Scientist: Which surface of the target does this minibinder cover?

Colleague: A stretch of β-strands and a neighbouring helix on 8-oxo-dGTP diphosphatase from Gammaproteobacteria. All structures and outcomes here are computed rather than measured, so real binding may differ.

Scientist: The target sequence is: MIKVHECVSFLLVDDAQVLLEKRAKDKTCDPDIVAIPSGHIEVGESQKEALLREIQEELGVTPKSYHYLCSLYHPTTELQLLHYYVVSYWEGSISSFEAAEVFWCNLSEAHVDTLADKVALSEYHRLKGSPVLPSLMA

The 66-residue starting binder is: MRRRRSRRQRKMLKLMLELLKILEELIERMDEEDEEEYQKLKILYRNLKEQIKLLREQIEKERRRQ

Modelled complex:
């Protein structure tokens, strides 16, 4: 049986911008690249529980409106299954507690370094305005 | 030539192809009663196919530069 590590990835979106991170150079997985923020789901957590915990731990905010986008495999130093959520409203001021930095980027120009994150951004653009998937911002 | 990046890319491609077969079986055996989960799996499958295509293109580009 293939060992799969489940993660949540969070697209914080504000006025056609998405929050990206520069990962720290000392990370075991995908060091020193631009990525969508993410974190591992812990034993006994649901995706939503992990989403709320990880956003608070990494960014210091409490998400108030969020919707499932897609799930994508990411074969890095381990095989990950990333559950992507779009987060459209939160309380608090964003800080960077884990990544080397976080920054806002126009969705039309966003550049990310992993194939999974590239596909996730493509899915976001494709699905806004599509009736196929539930609960997405269009 | 023994390139660490190229070997890692080929390993990842093999894993993704194995995952594609697993998803095909899951989709074929899926109880369509849960339409939301069925659609999520089909989208995951389609995106994995796209990811495989992109990885093959990257491997080919790396080989041509060498």
């Amino acid at each position: 049986m293939i060992k799969v590590h489940e993660c949540v990835s969070f697209l914080l979106v504000d006025d056609a911008q998405v929050l990206l991170e520069k990962r720290a150079k000392d990370k075991t997985c995908d060091p020193d690249i631009v990525a969508i923020p993410s974190g591992h789901i812990e034993v006994g957590e649901s995706q939503k529980e992990a989403l709320l915990r990880e956003i608070q731990e990494e960014l210091g905010v409490t998400p108030k409106s969020y919707h499932y986008l897609c799930s994508l495999y990411h074969p890095t130093t381990e095989l990950q299954l990333l559950h992507y959520y779009v987060v459209s409203y939160w309380e608090g001021s964003i800080s960077s507690f884990e990544a080397a930095e976080v920054f806002w980027c126009n969705l039309s120009e966003a550049h990310v370094d992993t194939l999974a994150d590239k596909v996730a951004l493509s899915e976001y653009h494709r699905l806004k305005g599509s009736p196929v998937l539930p609960s997405l911002m269009a | 030539m023994r390139r660490r990046r190229s070997r890692r890319q080929r390993k990842m491609l093999k894993l993704m192809l194995e995952l594609l077969k697993i998803l095909e079986e899951l989709i074929e055996r899926m109880d369509e009663e849960d339409e939301e989960e069925y659609q999520k799996l089909k989208i995951l499958y389609r995106n994995l196919k796209e990811q495989i295509k992109l990885l093959r293109e990257q491997i080919e580009k790396e080989r041509r530069r060498q």

What does Leu44Glu do in the binder's second helix?

Colleague: The start has no reliably placed complex, so Leu44 has no assignable partners. The predicted effect is negative. Placement stays uncertain, and contacts cannot explain why.

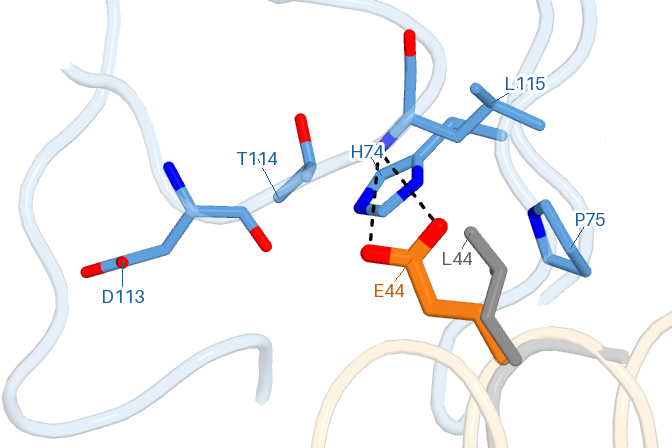
Leu44Glu is overlaid near target His74, Pro75 and Leu115, with the old side chain gray, the new one orange and target residues blue. Here and below, any dashes link polar atoms that lie close in one sampled model; only those that persist from model to model count as bonds in the text.

Scientist: And Glu18Asp, in the first helix?

Colleague: Glu18's partners are likewise unknown. The predicted effect of shortening this acid is about neutral, and the start remains the running best.

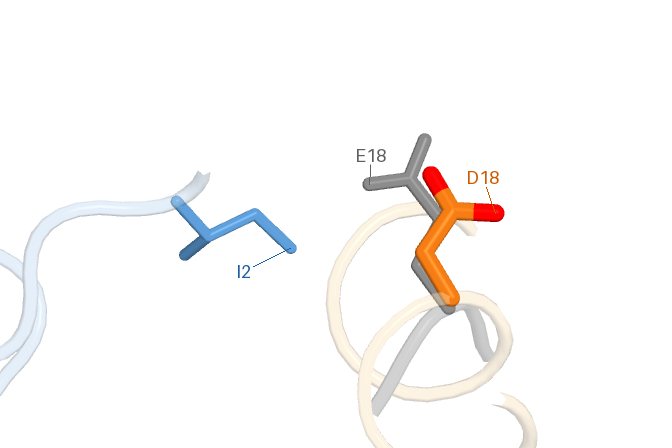
Glu18Asp is shown with target Ile2.

Scientist: What about Met12Leu/Leu44Ala, one in each helix?

Colleague: Neither old residue has dependable contacts. The pair is predicted to destabilize the complex, with no settled structure to suggest a reason.

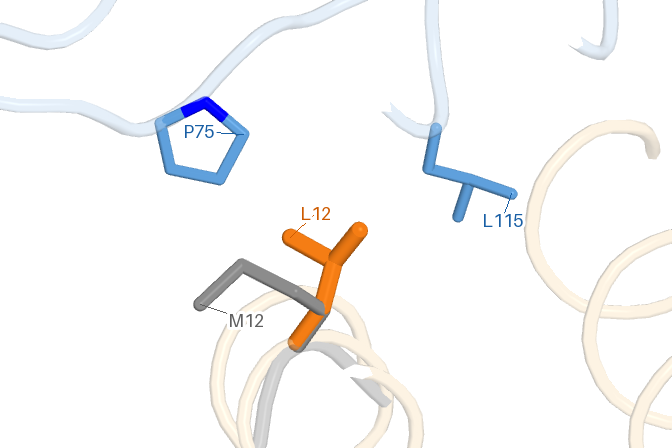
Met12Leu is overlaid near target Pro75 and Leu115.

Scientist: And Met12Trp alone?

Colleague: Met12 has no known partner. This replacement is predicted to stabilize the complex and is carried forward. The binder now takes a defined position, with Trp12 against target Pro75. The broad indole probably offers the proline ring a good stacking surface.

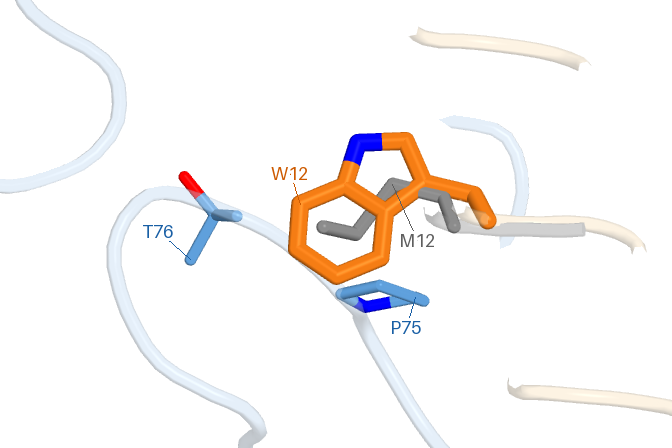
Met12Trp appears with target Pro75 and Thr76.

Scientist: How does Met16Lys/Glu18Ala/Ile22Leu fare in the first helix?

Colleague: Met16 rests on target Pro75, while Glu18 and Ile22 graze target Ile2. The predicted effect is strongly negative, and placement becomes uncertain. A charge at position 16 may suit proline poorly, but this step doesn't isolate it.

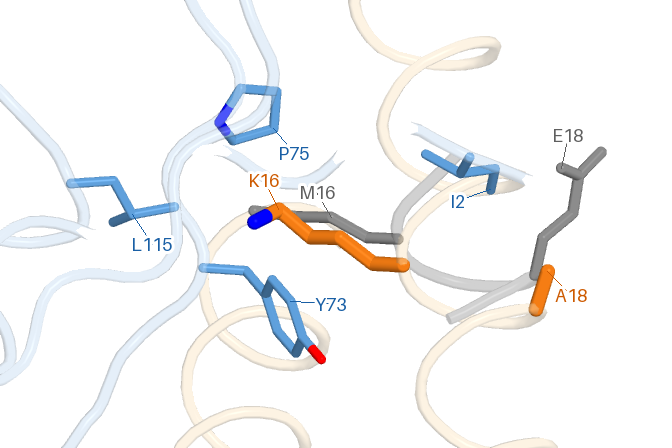
Met16Lys/Glu18Ala is shown with target Ile2, Tyr73 and Pro75.

Scientist: What about Leu19Ala/Arg46Glu?

Colleague: Leu19, in the first helix, lies against target Ile2, Tyr73 and Leu79. Arg46, in the second, forms a salt bridge with target Glu123, near target Arg126. The pair is predicted to destabilize the complex greatly, leaving no reliable arrangement. Lost hydrophobic bulk and repulsion from Glu123 could both contribute.

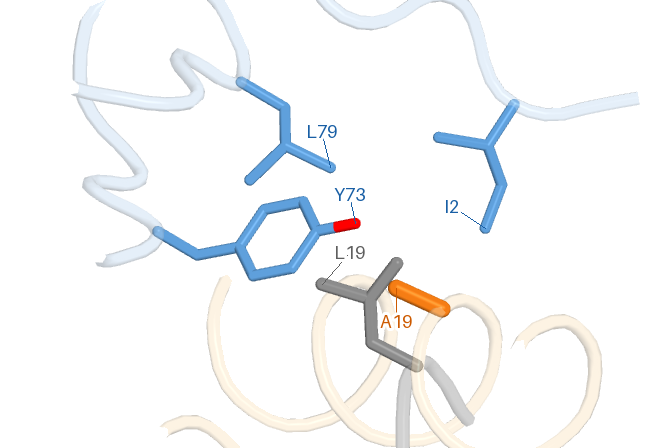
Leu19Ala appears with target Ile2, Tyr73 and Leu79.

Scientist: And Leu19Gln/Gln51Gly?

Colleague: Leu19 covers that same patch. Gln51, in the second helix, touches target Leu72 and hydrogen-bonds to the backbone of target Tyr73. The predicted effect is strongly negative, with no dependable docking. Glutamine may be too polar for the patch, while glycine removes a hydrogen-bonding side chain and tends to loosen helices.

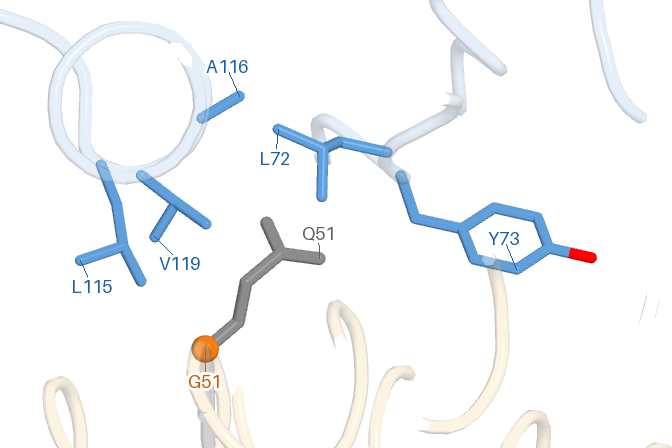
Gln51Gly is overlaid near target Leu72, Tyr73 and Val119.

Scientist: What does Leu44Lys do?

Colleague: Leu44 sits against target Ser71 and Tyr73. Lysine is predicted to destabilize the complex. The binder's position becomes unclear, so contacts offer no firm explanation.

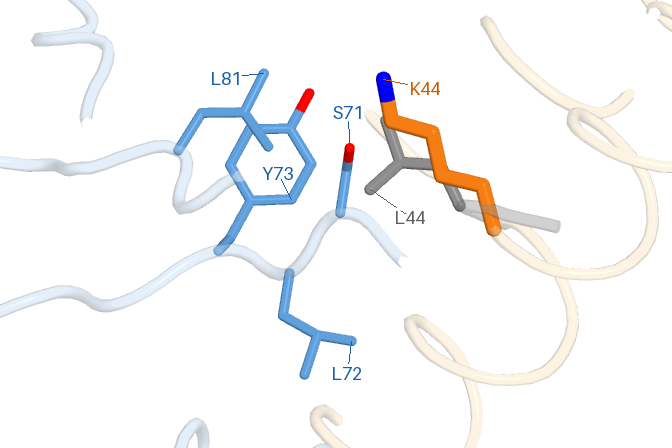
Leu44Lys is shown with target Ser71, Tyr73 and Leu81.

Scientist: And Leu26Gln/Ile43Arg, one in each helix?

Colleague: Neither old residue touches the target consistently. The predicted effect is strongly positive, and both join the running best. Gln26 makes no lasting contact, but Arg43 reaches the target, hydrogen-bonding to the Leu69 backbone, touching Cys70 and pairing with Glu123. These gains plausibly outweigh the like charge of nearby target Arg126, though Gln26 may also contribute.

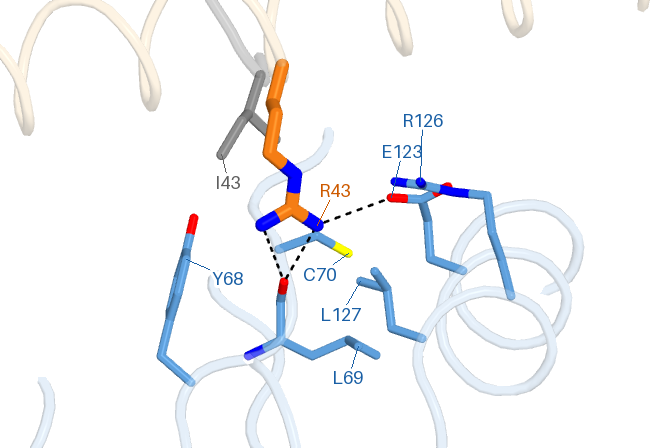
Ile43Arg appears with target Leu69, Cys70, Glu123 and Arg126.

Scientist: What about Asn47Gly, in the second helix?

Colleague: Asn47 lies against target Leu72 and Val119. The predicted effect is negative. Glycine only brushes them, and although binder Glu50 and Gln51 gain packing against Val119, Arg43 loses its salt bridge and Leu19 leaves target Leu79. Removing the side chain seems to shift the binder.

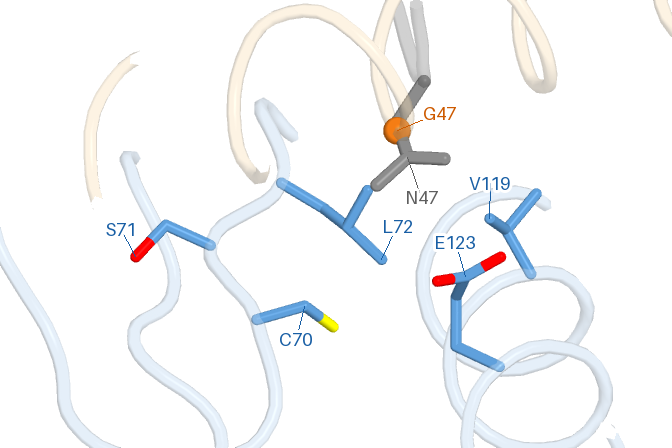
Asn47Gly is shown with target Leu72, Val119 and Glu123.

Scientist: How does Met16Ile/Glu18Tyr fare?

Colleague: Met16 contacts target Pro75, and Glu18 now rests on target Ile2. This step is predicted to destabilize the complex severely, and placement turns unreliable. Branched isoleucine may fit worse than flexible methionine, or tyrosine may crowd Ile2.

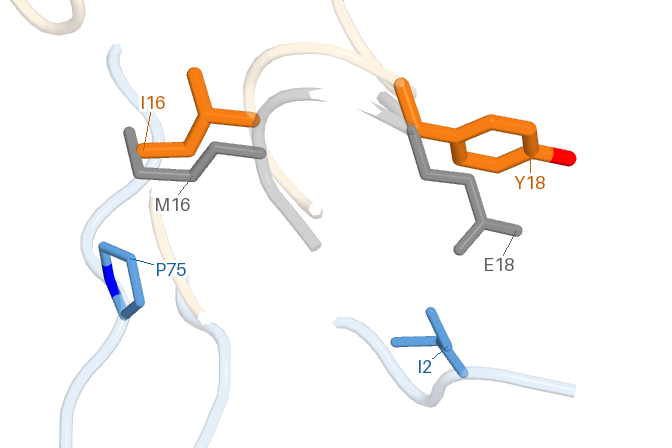
Met16Ile/Glu18Tyr appears with target Ile2 and Pro75.

Scientist: And Leu17Gln/Asn47Gly/Glu50Met?

Colleague: Leu17, in the first helix, has no steady partner. Asn47 meets target Leu72 and Val119, and Glu50 grazes Val119. The predicted effect is negative. Met50 settles against target Val119 and Glu123, but Gly47 only skims Leu72, and binder Arg43 again loses its salt bridge. That echoes Asn47Gly alone, suggesting glycine contributes.

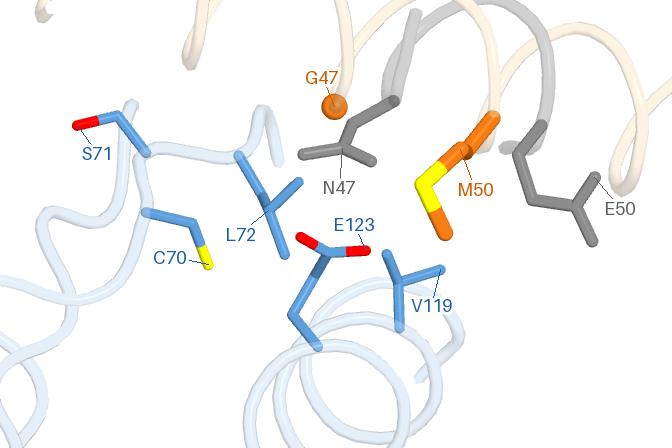
Asn47Gly/Glu50Met is shown with target Leu72, Val119 and Glu123.

Scientist: What does Leu44Lys do with Arg43 beside it?

Colleague: Leu44 still touches target Ser71 and Tyr73. The replacement is predicted to destabilize the complex. Lysine keeps Tyr73 and trades Ser71 for target Leu81, an exchange that doesn't clearly explain the loss.

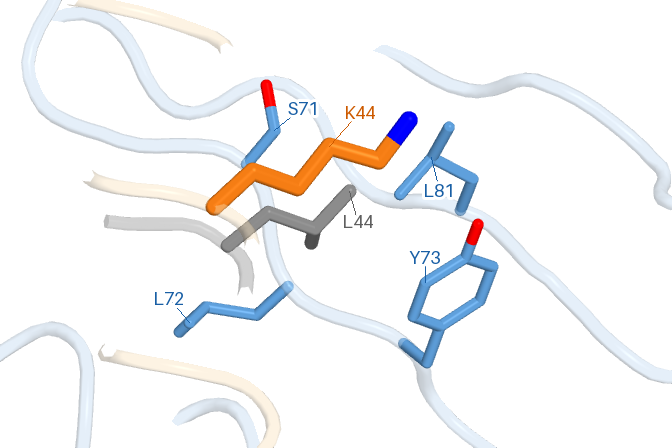
Leu44Lys appears with target Ser71, Tyr73 and Leu81.

Scientist: What about Lys40Tyr/Glu50Met, in the second helix?

Colleague: Lys40 only brushes target Tyr68, as Glu50 does target Val119. The predicted effect is positive, and both are kept. Tyr40 lies against target Tyr68 and Ser71, while Met50 has no persistent contact. The aromatic ring may cover the strand better, but neither replacement is isolated.

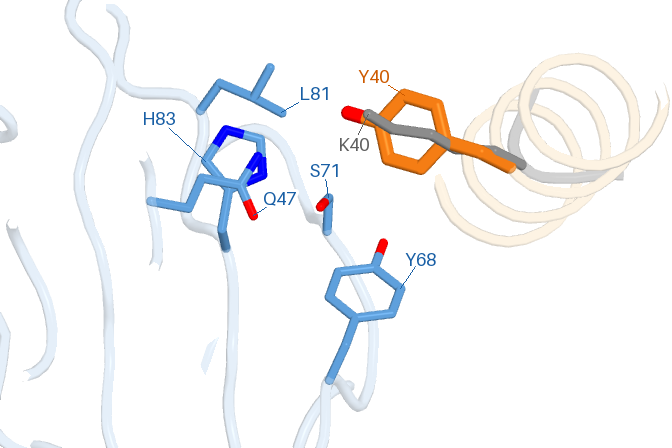
Lys40Tyr is shown with target Tyr68, Ser71 and His83.

Scientist: And Asn47Gly/Leu48Asn, further along that helix?

Colleague: Asn47 now contacts target Leu72 and Glu123, and Leu48 rests on target Tyr73. The predicted effect is strongly negative. Both new residues make only glancing contact, and despite new packing elsewhere, binder Arg43 loses its salt bridge. Glycine may again be shifting the helix.

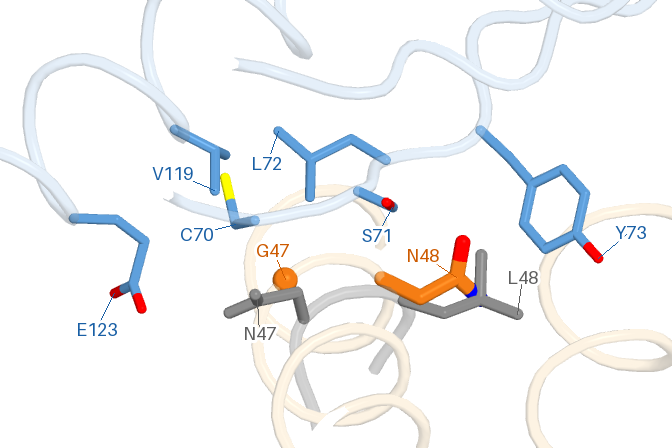
Asn47Gly/Leu48Asn appears with target Leu72, Tyr73 and Glu123.

Scientist: How does Leu44Lys/Leu48Asn/Leu55Lys fare?

Colleague: All lie in the second helix. Leu44 touches target Ser71 and Tyr73, Leu48 touches Tyr73, and Leu55 touches target Leu115. Together the replacements are predicted to stabilize the complex, and they are kept.

Asn48 hydrogen-bonds to the target backbone at Ser71 and Tyr73 and contacts Leu72. Lys44 lies along target Tyr73 and Leu81, and Lys55 retains Leu115. Binder Trp12, Leu15 and Met16 gain packing, though some contacts elsewhere disappear. Asparagine's amide can both donate and accept hydrogen bonds, which suits exposed strand backbone and may require Asn47 next door. Since Lys44 alone is unfavorable, context probably matters, and no single replacement earns the credit.

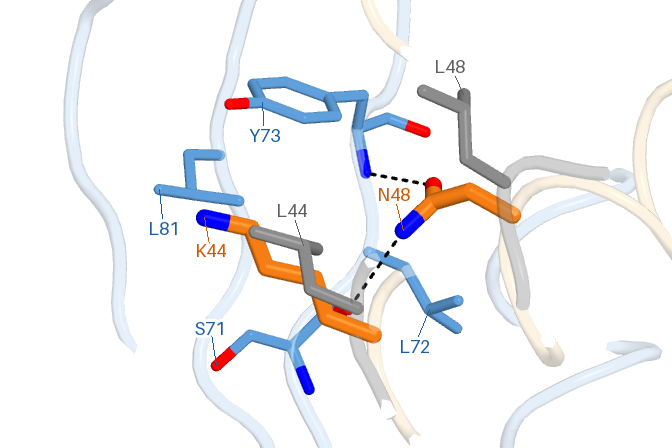
Leu44Lys/Leu48Asn is shown with target Ser71, Leu72, Tyr73 and Leu81.

Scientist: Which design is best overall?

Colleague: The one carrying Met12Trp/Leu26Gln/Lys40Tyr/Ile43Arg/Leu44Lys/Leu48Asn/Glu50Met/Leu55Lys. Against the start, the predicted effect is strongly positive, and the interface is modelled with confidence.

Its sequence is: MRRRRSRRQRKWLKLMLELLKILEEQIERMDEEDEEEYQYLKRKYRNNKMQIKLKREQIEKERRRQ

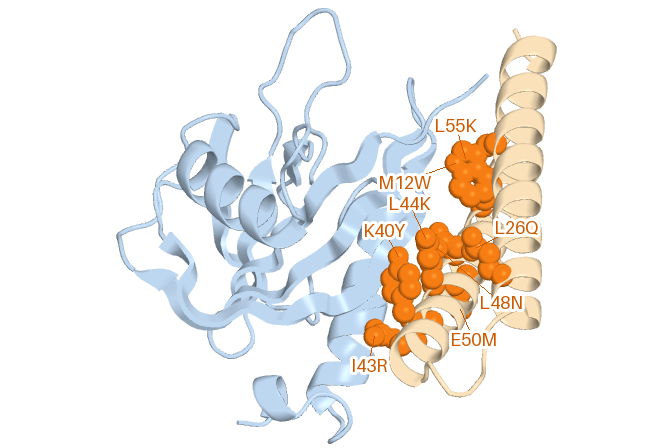
The whole complex shows the target in pale blue and the binder in pale orange, with side chains that differ from the start as orange spheres.

Scientist: So what does this target want from a binder?

Colleague: On the first helix, the predictions favor large hydrophobic side chains: Trp12, Leu15, Met16 and Leu19 covering target Tyr73, Pro75 and Leu79. On the second, they favor aromatic Tyr40 against target Tyr68, arginines at 43 and 46 paired with target Glu123, and amides at 48 and 51 bonding to the target backbone around Tyr73. Binder Asn47 and Met50 cover target Val119, while Leu54 and Lys55 cover target Leu115.

The predictions disfavor glycine at binder position 47, and accept lysine at 44 only alongside Asn48 and Lys55. From combined replacements, and so less certainly, they also argue against lysine or isoleucine at 16, small or polar residues at 19, an acid at 46 and glycine at 51.